# Fitting a helical minibinder to an excisionase DNA-binding domain

A protein surface that mixes exposed hydrophobic groups with positive charges poses a double problem. A binder must cover the greasy parts while leaving the charged and polar groups with partners or with access to water. The target here, an excisionase-family DNA-binding domain from Ruegeria, has such a site, with tryptophan, proline and leucine lying among serines, lysines and arginines.

Target sequence: MSAPIPTPNQSSDLSVKETCRELQVSPSTVWRWLGSGELSGYKTGRVTRIDRASIDAFKARNRIQPSEASDAA

Starting minibinder, 78 residues: SALAIVDYYLDLFLYYQDQEGGEEKAREALKGLRALYREFLRLAAENGDSAELYEATDVLKNFINWVKDYDDDADDDD

Structure prediction before any mutation:
Amino acid sequence: MSAPIPTPNQSSDLSVKETCRELQVSPSTVWRWLGSGELSGYKTGRVTRIDRASIDAFKARNRIQPSEASDAA
Amino acid sequence: SALAIVDYYLDLFLYYQDQEGGEEKAREALKGLRALYREFLRLAAENGDSAELYEATDVLKNFINWVKDYDDDADDDD
Repeated sequence: MSAPIPTPNQSSDLSVKETCRELQVSPSTVWRWLGSGELSGYKTGRVTRIDRASIDAFKARNRIQPSEASDAA
Repeated sequence: SALAIVDYYLDLFLYYQDQEGGEEKAREALKGLRALYREFLRLAAENGDSAELYEATDVLKNFINWVKDYDDDADDDD
């Protein structure tokens, strides 16, 4: 039975600092979301990386419903 | 405030971790964060919780758990 832990992919995953900038939040907020499981990450040696997929899932989860916005075009 | 102090040290840690040759200063910031965590635990035990202290302590707890291998990799190899 294989573990569901994904292989690290450094080409698109973000550092904590980059995550703060992309999401416009403080470092304490990012660490809180890692602890609560709203974001997922891993360590590569001494560096913490946040999964690109988890950032995309976070944005999708908090996205404004587009059905009303589609009128404006 | 307690969260502002935590964010100050977190910013230092992240800044120096990203710098070439910044390992020693990143470790210094980590030491500061661990000391701050112990102090906040002590204050909560002596004076009771507040929402601000609880939140700052919880952030520190999560951070320290995420980086606990940092000291192992850097230091203790005997």

Every structure and outcome described here is computed, and none rests on a binding measurement. Each variant is built from and compared with the reference, the best design so far, which at first is the starting design. Mutated positions always belong to the binder.

## 1. Positions 7 and 66

This variant changes aspartate 7 to asparagine and tryptophan 66 to valine. Asp7, in binder helix 1, hydrogen-bonds to target Ser28, while Trp66, in helix 3, rests against target Trp31, Leu34, Gly41 and Thr48.

Predicted binding is weaker, and the starting design stays. No reliable pose emerges. Losing the broad indole ring is a plausible cause, although the mutations are not tested separately.

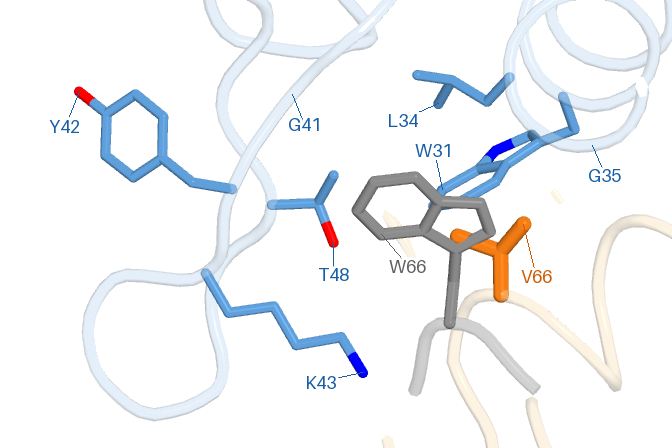
Tryptophan 66 to valine, with the old side chain gray, the new one orange and target residues, including Trp31, Leu34 and Thr48, blue. In every panel, a dashed line is a polar contact in that particular model; the description keeps to bonds found in a majority of the models.

## 2. Positions 7, 62 and 66

Aspartate 7 to asparagine and tryptophan 66 to valine return, joined by asparagine 62 to leucine. Binder Asn62 lies against target Gly35.

The variant comes out ahead in the prediction and becomes the reference. Leu62 meets target Trp31 and Leu34, and Asn7 keeps the hydrogen bonding to target Ser28. Val66 touches target Trp31 and Lys43, with a backbone hydrogen bond to the latter, while binder Leu10 loses contact with Trp31. Only Leu62 distinguishes this from variant 1, so it earns the credit in this background, probably by covering hydrophobic surface that Trp66 vacates.

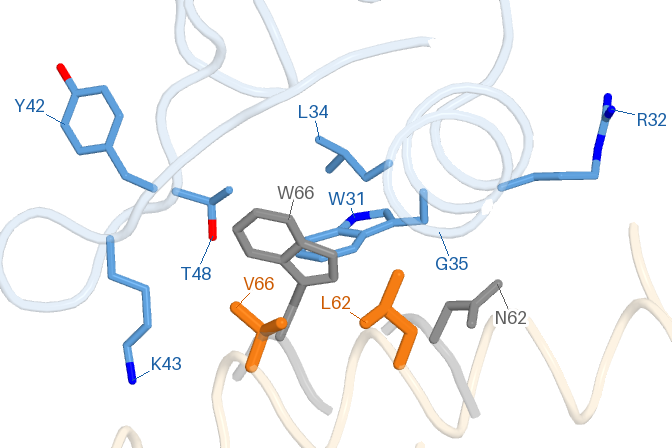
Tryptophan 66 to valine and asparagine 62 to leucine, near target Trp31, Leu34 and Lys43.

## 3. Positions 59 and 63

The mutations are valine 59 to glutamine and phenylalanine 63 to asparagine. Val59 contacts target Ser28 and Arg32, and Phe63 leans on target Trp31.

The pair is predicted to be severely damaging and is dropped. No dependable complex is available to inspect, but polar amides are likely poor substitutes for nonpolar groups around the target's indole.

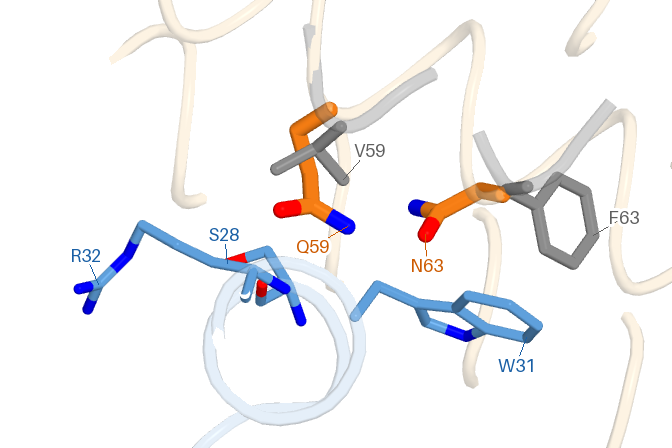
Valine 59 to glutamine and phenylalanine 63 to asparagine, overlaid on the reference pose with target Ser28, Trp31 and Arg32.

## 4. Positions 11 and 59

Aspartate 11 to tryptophan accompanies valine 59 to glutamate. Asp11 touches target Pro27, and Val59 sits against target Ser28 and Arg32.

Predicted binding is much weaker, so the reference holds. The binder's placement becomes uncertain. Glutamate might seem a natural partner for target Arg32, but stripping water from a carboxylate is costly, and the tryptophan may also be too bulky.

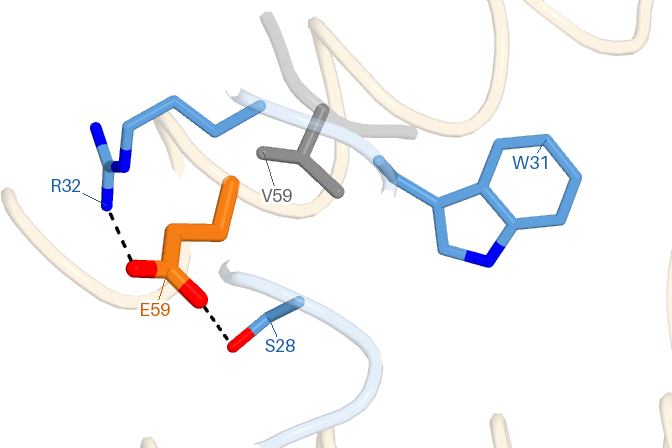
Valine 59 to glutamate, beside target Ser28, Trp31 and Arg32.

## 5. Positions 10 and 62

This variant takes leucine 10 to methionine and leucine 62 to methionine. Leu10 covers target Pro27 and Ser28, and Leu62 covers target Trp31 and Leu34.

It comes out behind in the prediction and is set aside. Met10 gains contact with target Trp31, whereas Met62 leaves that ring and lies on target Leu34 and Gly35. The loss at 62 may outweigh the gain at 10.

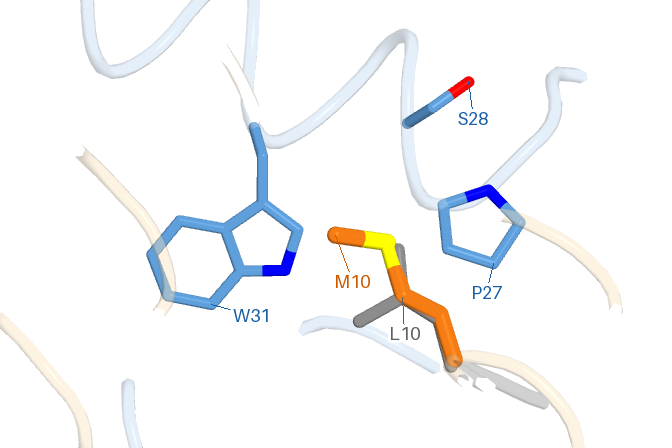
Leucine 10 to methionine, with target Pro27, Ser28 and Trp31.

## 6. Positions 10, 14 and 70

Leucine 10 to methionine now comes with leucine 14 to isoleucine and tyrosine 70 to arginine. Both leucines touch target Pro27, and Leu14 also reaches target Val16. Tyr70 lies along target Arg46 and shares a backbone hydrogen bond with it.

The set is predicted to diminish binding sharply and is not kept. With no trustworthy pose, the reasons are conjecture: Arg70 could repel target Arg46, and isoleucine's branch near the backbone may fit poorly at 14.

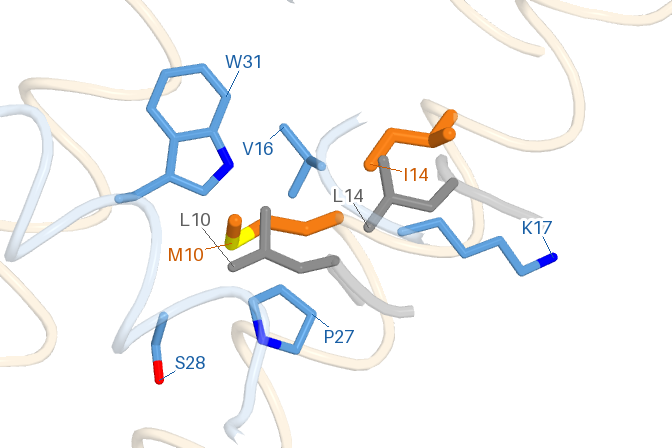
Leucine 10 to methionine and leucine 14 to isoleucine, near target Val16, Pro27 and Trp31.

## 7. Positions 3, 62 and 69

The mutations are leucine 3 to valine, leucine 62 to methionine and aspartate 69 to asparagine. Leu3 grazes target Ser28, Leu62 contacts target Trp31 and Leu34, and Asp69 forms a salt bridge with target Lys43.

Together they are predicted to be very harmful, and the reference stands. The binding geometry is unresolved. Met62 is suspect because it also appears in variant 5, though removing the charge at 69 could contribute.

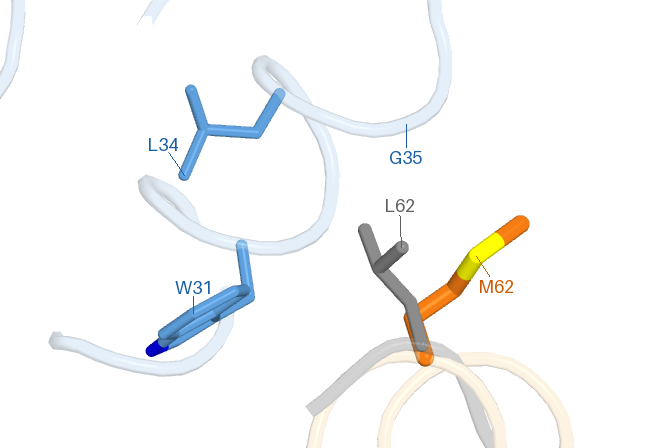
Leucine 62 to methionine, superimposed on the reference pose beside target Trp31, Leu34 and Gly35.

## 8. Positions 59 and 62

Valine 59 to isoleucine is paired with leucine 62 to phenylalanine. Val59 meets target Ser28 and Arg32, and Leu62 meets target Trp31 and Leu34.

Predicted binding is stronger, and both mutations enter the reference. Ile59 keeps the same partners, Phe62 adds target Gly35 to those of leucine, and binder Leu10 regains target Trp31. Larger nonpolar side chains seem to fill the space along this target helix better, though neither can be credited alone.

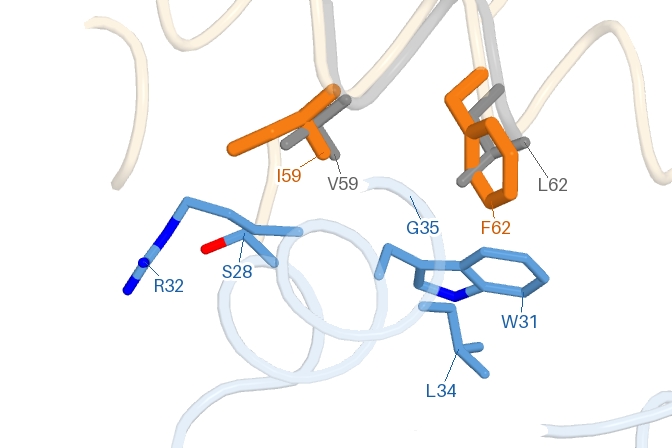
Leucine 62 to phenylalanine and valine 59 to isoleucine, with target Ser28, Trp31, Arg32, Leu34 and Gly35.

## 9. Positions 17 and 67

This variant changes glutamine 17 to tyrosine and valine 67 to tryptophan. Gln17 hydrogen-bonds to the backbone of target Arg46, while Val67 only brushes target Trp31.

It falls far behind in the prediction and is discarded. No convincing docked arrangement appears. Tyrosine may be unable to reproduce glutamine's hydrogen bond, or tryptophan may crowd its neighbours.

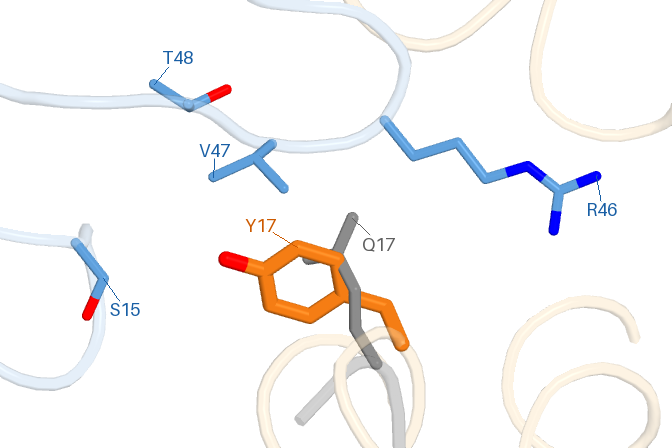
Glutamine 17 to tyrosine, near target Arg46, Val47 and Thr48.

## 10. Positions 17, 59 and 63

Here the mutations are glutamine 17 to tryptophan, isoleucine 59 to leucine and phenylalanine 63 to tyrosine. On the target, the old residues engage the Arg46 backbone, Ser28 with Arg32, and Trp31, respectively.

Predicted binding is far weaker, leaving the reference in place. The pose is too uncertain to explain why. Losing the Gln17 amide is one candidate, but even a shifted branch or an added hydroxyl can disturb close packing.

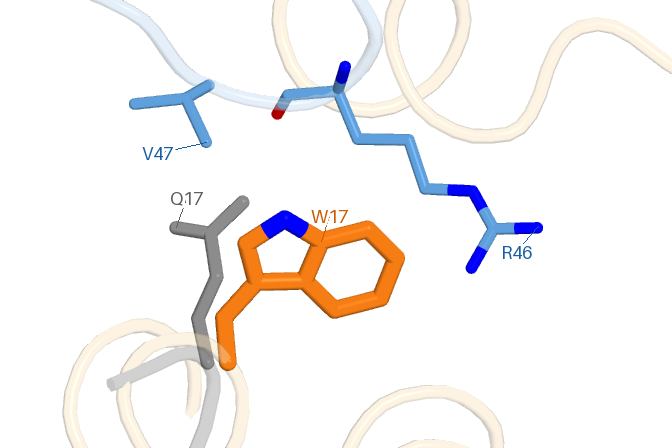
Glutamine 17 to tryptophan, placed on the reference pose near target Arg46 and Val47.

## 11. Positions 23, 27 and 55

Glutamate 23 to phenylalanine and arginine 27 to tryptophan alter helix 2, and glutamate 55 to tyrosine alters helix 3. Glu23 and Glu55 form salt bridges with target Arg46 and Arg32, respectively. Arg27 sits near the like charge of target Arg46.

The combination is predicted to be highly damaging and is not adopted. Although no clear pose supports the inference, losing the salt bridges probably costs more than relieving the repulsion saves.

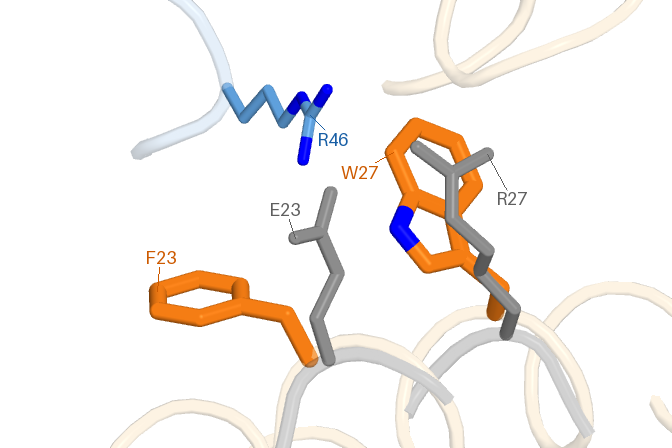
Glutamate 23 to phenylalanine and arginine 27 to tryptophan, overlaid on the reference pose by target Arg46.

## 12. Positions 17, 62 and 66

This variant combines glutamine 17 to methionine, phenylalanine 62 to leucine and valine 66 to proline. Gln17 bonds to the target's Arg46 backbone, Phe62 spans target Trp31, Leu34 and Gly35, and Val66 contacts target Trp31 and Lys43.

These changes are predicted to diminish binding greatly, and none is retained. The complex cannot be modelled reliably. Since Leu62 serves in an earlier reference, the likelier causes are proline distorting helix 3 and the missing amide at 17.

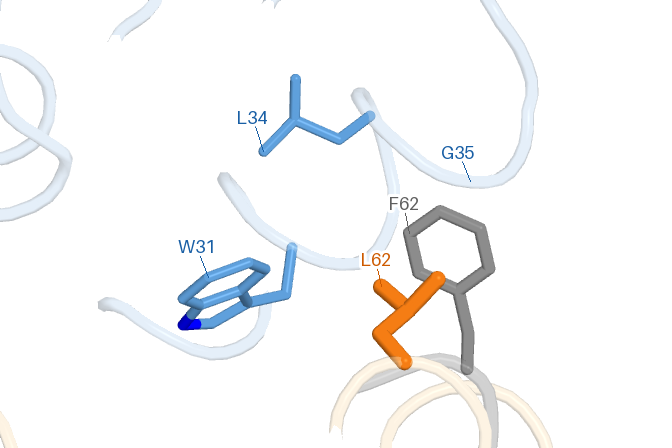
Phenylalanine 62 to leucine, beside target Trp31, Leu34 and Gly35.

## 13. Positions 7 and 63

Asparagine 7 to histidine comes with phenylalanine 63 to tyrosine. Asn7 hydrogen-bonds to the backbone and side chain of target Ser28, and Phe63 rests on target Trp31.

The prediction puts this variant far behind the reference, which stays. No settled pose results. Histidine may miss the geometry that Ser28 requires, and the Tyr63 hydroxyl, also present in variant 10, may be buried without a partner.

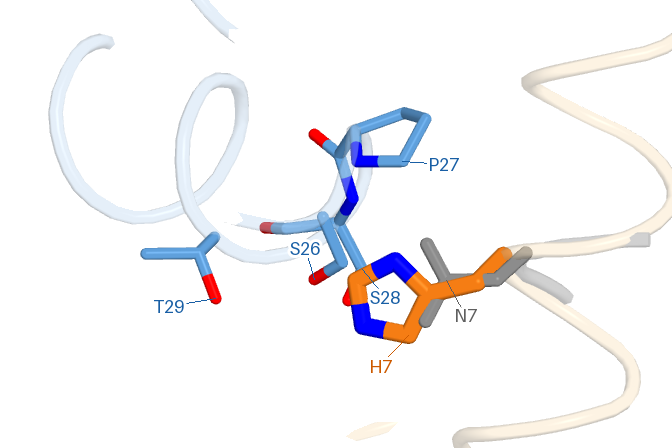
Asparagine 7 to histidine, set on the reference pose among target Ser26, Pro27, Ser28 and Thr29.

## 14. Positions 27 and 66

The mutations are arginine 27 to phenylalanine and valine 66 to methionine. Arg27 lies close to target Arg46, and Val66 touches target Trp31 and Lys43.

The pair is predicted to be harmful and is left behind. Phe27 makes no lasting target contact, while Met66 preserves valine's interactions, including the backbone hydrogen bond. The contacts do not explain the decline.

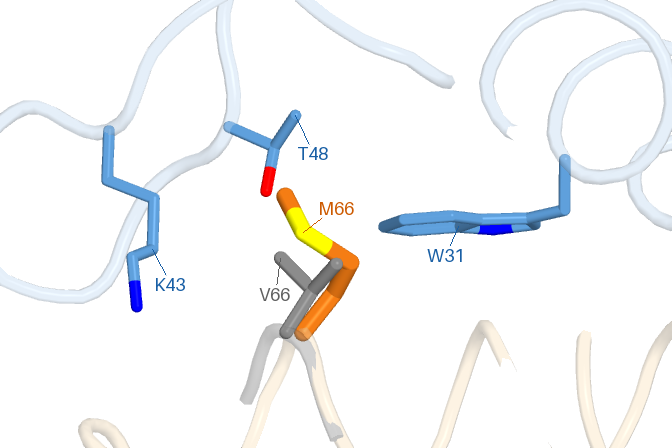
Valine 66 to methionine, with target Trp31, Lys43 and Thr48.

## 15. Positions 23, 62 and 66

This variant takes glutamate 23 to tyrosine, phenylalanine 62 to glutamine and valine 66 to tyrosine. Glu23 pairs with target Arg46, while Phe62 and Val66 both help cover target Trp31.

Predicted binding weakens greatly, and the reference is unchanged. The binder finds no well-defined position. Removing a salt bridge, making 62 polar and enlarging 66 could each be responsible.

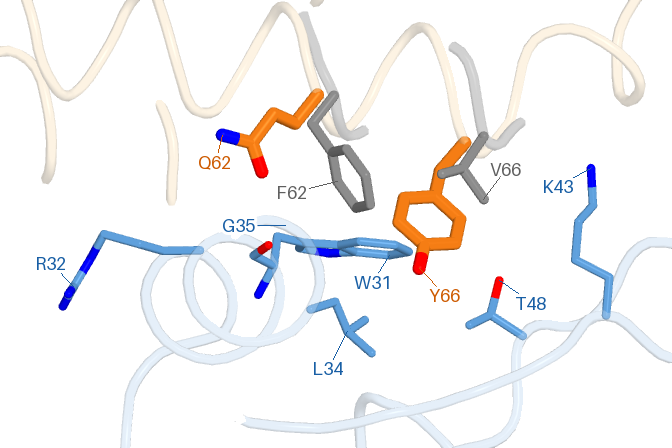
Valine 66 to tyrosine and phenylalanine 62 to glutamine, near target Trp31, Leu34 and Lys43.

## 16. Positions 10 and 67

Leucine 10 to methionine is combined with valine 67 to asparagine. Leu10 now contacts target Pro27, Ser28 and Trp31, and Val67 just skims that tryptophan.

The pair is predicted to boost binding and is carried into the reference. Met10 keeps leucine's partners, and Asn67 lightly touches target Trp31, Lys43 and Arg46. These contacts explain little, though an amide may suit that charged neighbourhood. Met10 also occurs in variants 5 and 6, so any benefit from it may be masked by, or depend on, other residues.

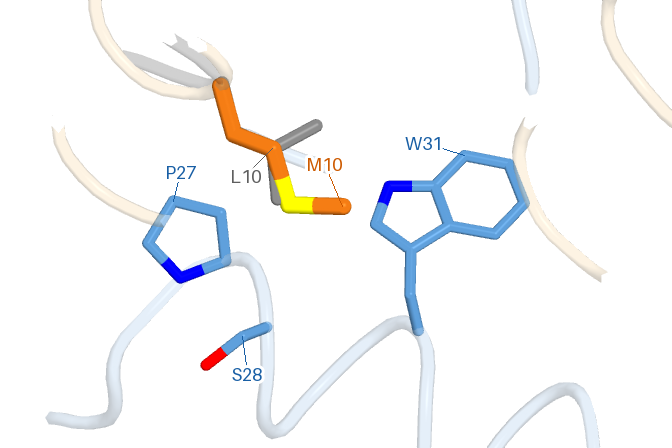
Leucine 10 to methionine, beside target Pro27, Ser28 and Trp31.

## 17. Positions 17, 62 and 67

The changes are glutamine 17 to tryptophan, phenylalanine 62 to tyrosine and asparagine 67 to methionine. Gln17 holds the target's Arg46 backbone, Phe62 covers target Trp31, Leu34 and Gly35, and Asn67 makes only glancing contacts.

Predicted binding is much weaker, and the variant is dropped. It yields no credible pose. Every variant that replaces Gln17 fares badly, suggesting that its hydrogen bond matters, but each carries other mutations too.

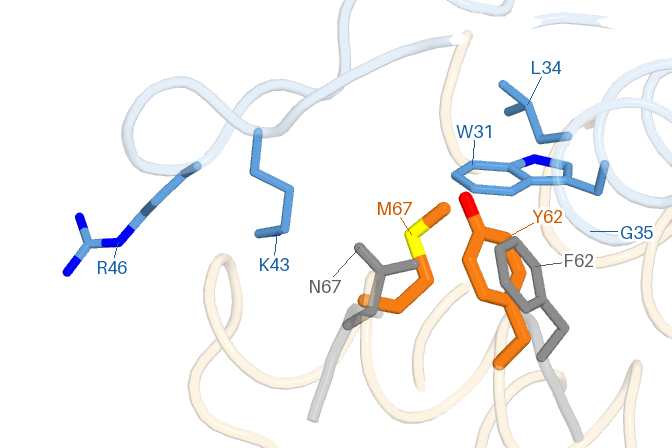
Phenylalanine 62 to tyrosine and asparagine 67 to methionine, with target Trp31, Leu34, Lys43 and Arg46.

## 18. Positions 55, 69 and 77

This variant changes glutamate 55 to aspartate, aspartate 69 to proline and aspartate 77 to proline. Glu55 lies against target Arg32 in a salt bridge. Neither Asp69 nor the loop residue Asp77 contacts the target consistently in this reference.

The set is predicted to be tolerated, with essentially no change, so the reference is retained. Asp55 keeps the salt bridge without the packing, and neither proline engages the target steadily. Binder Asn67 gains a hydrogen bond to target Lys43, while binder Val66 and Tyr70 lose their backbone hydrogen bonds to the target. These shifts may roughly cancel.

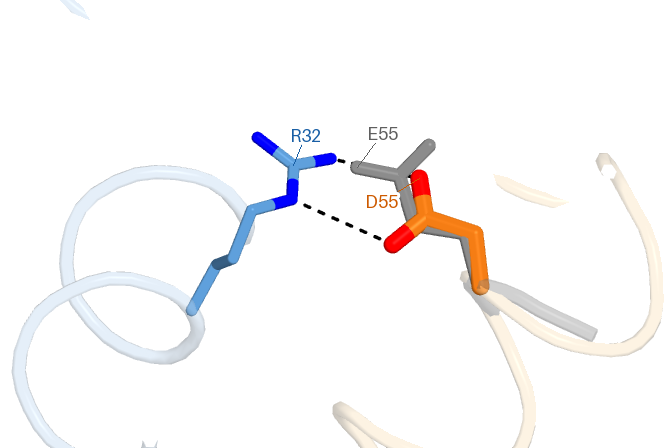
Glutamate 55 to aspartate, next to target Arg32.

## What the predictions favor

The best design overall is variant 16, with a confidently modelled interface and far stronger predicted binding than the start. It carries Asn7, Met10, Ile59, Phe62, Val66 and Asn67.

Final sequence: SALAIVNYYMDLFLYYQDQEGGEEKAREALKGLRALYREFLRLAAENGDSAELYEATDILKFFINVNKDYDDDADDDD

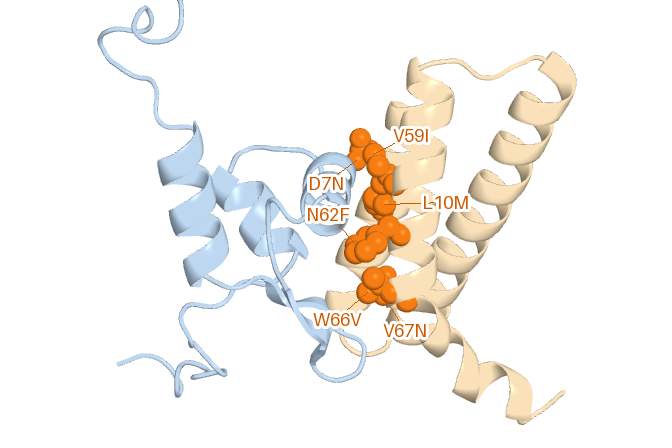
The whole final complex, with the target pale blue, the binder pale orange and side chains that differ from the start as orange spheres.

The predictions favor nonpolar cover around target Trp31, supplied by binder Met10, Phe62, Phe63 and Val66. Position 62 has the clearest evidence: leucine beats asparagine when valine occupies 66, and phenylalanine paired with Ile59 does better still. Shape seems to matter too, since both Met62 variants lose ground. Binder Leu14 extends the cover to target Val16 and Pro27, and Ile59 to target Ser28 and Arg32.

Around this core, the favored designs keep a small hydrogen-bonding residue at 7 for target Ser28, and Gln17 and Tyr70 for target Arg46. Acidic residues at binder 18, 23 and 55 pair with target Lys17, Arg46 and Arg32, respectively.

The predictions disfavor variants with polar residues at 59, 62 or 63, proline at 66, replacements for Gln17, or aromatic rings in place of the salt-bridging glutamates. These warnings come mostly from combined mutations, so each marks a likely risk whose individual size is unknown.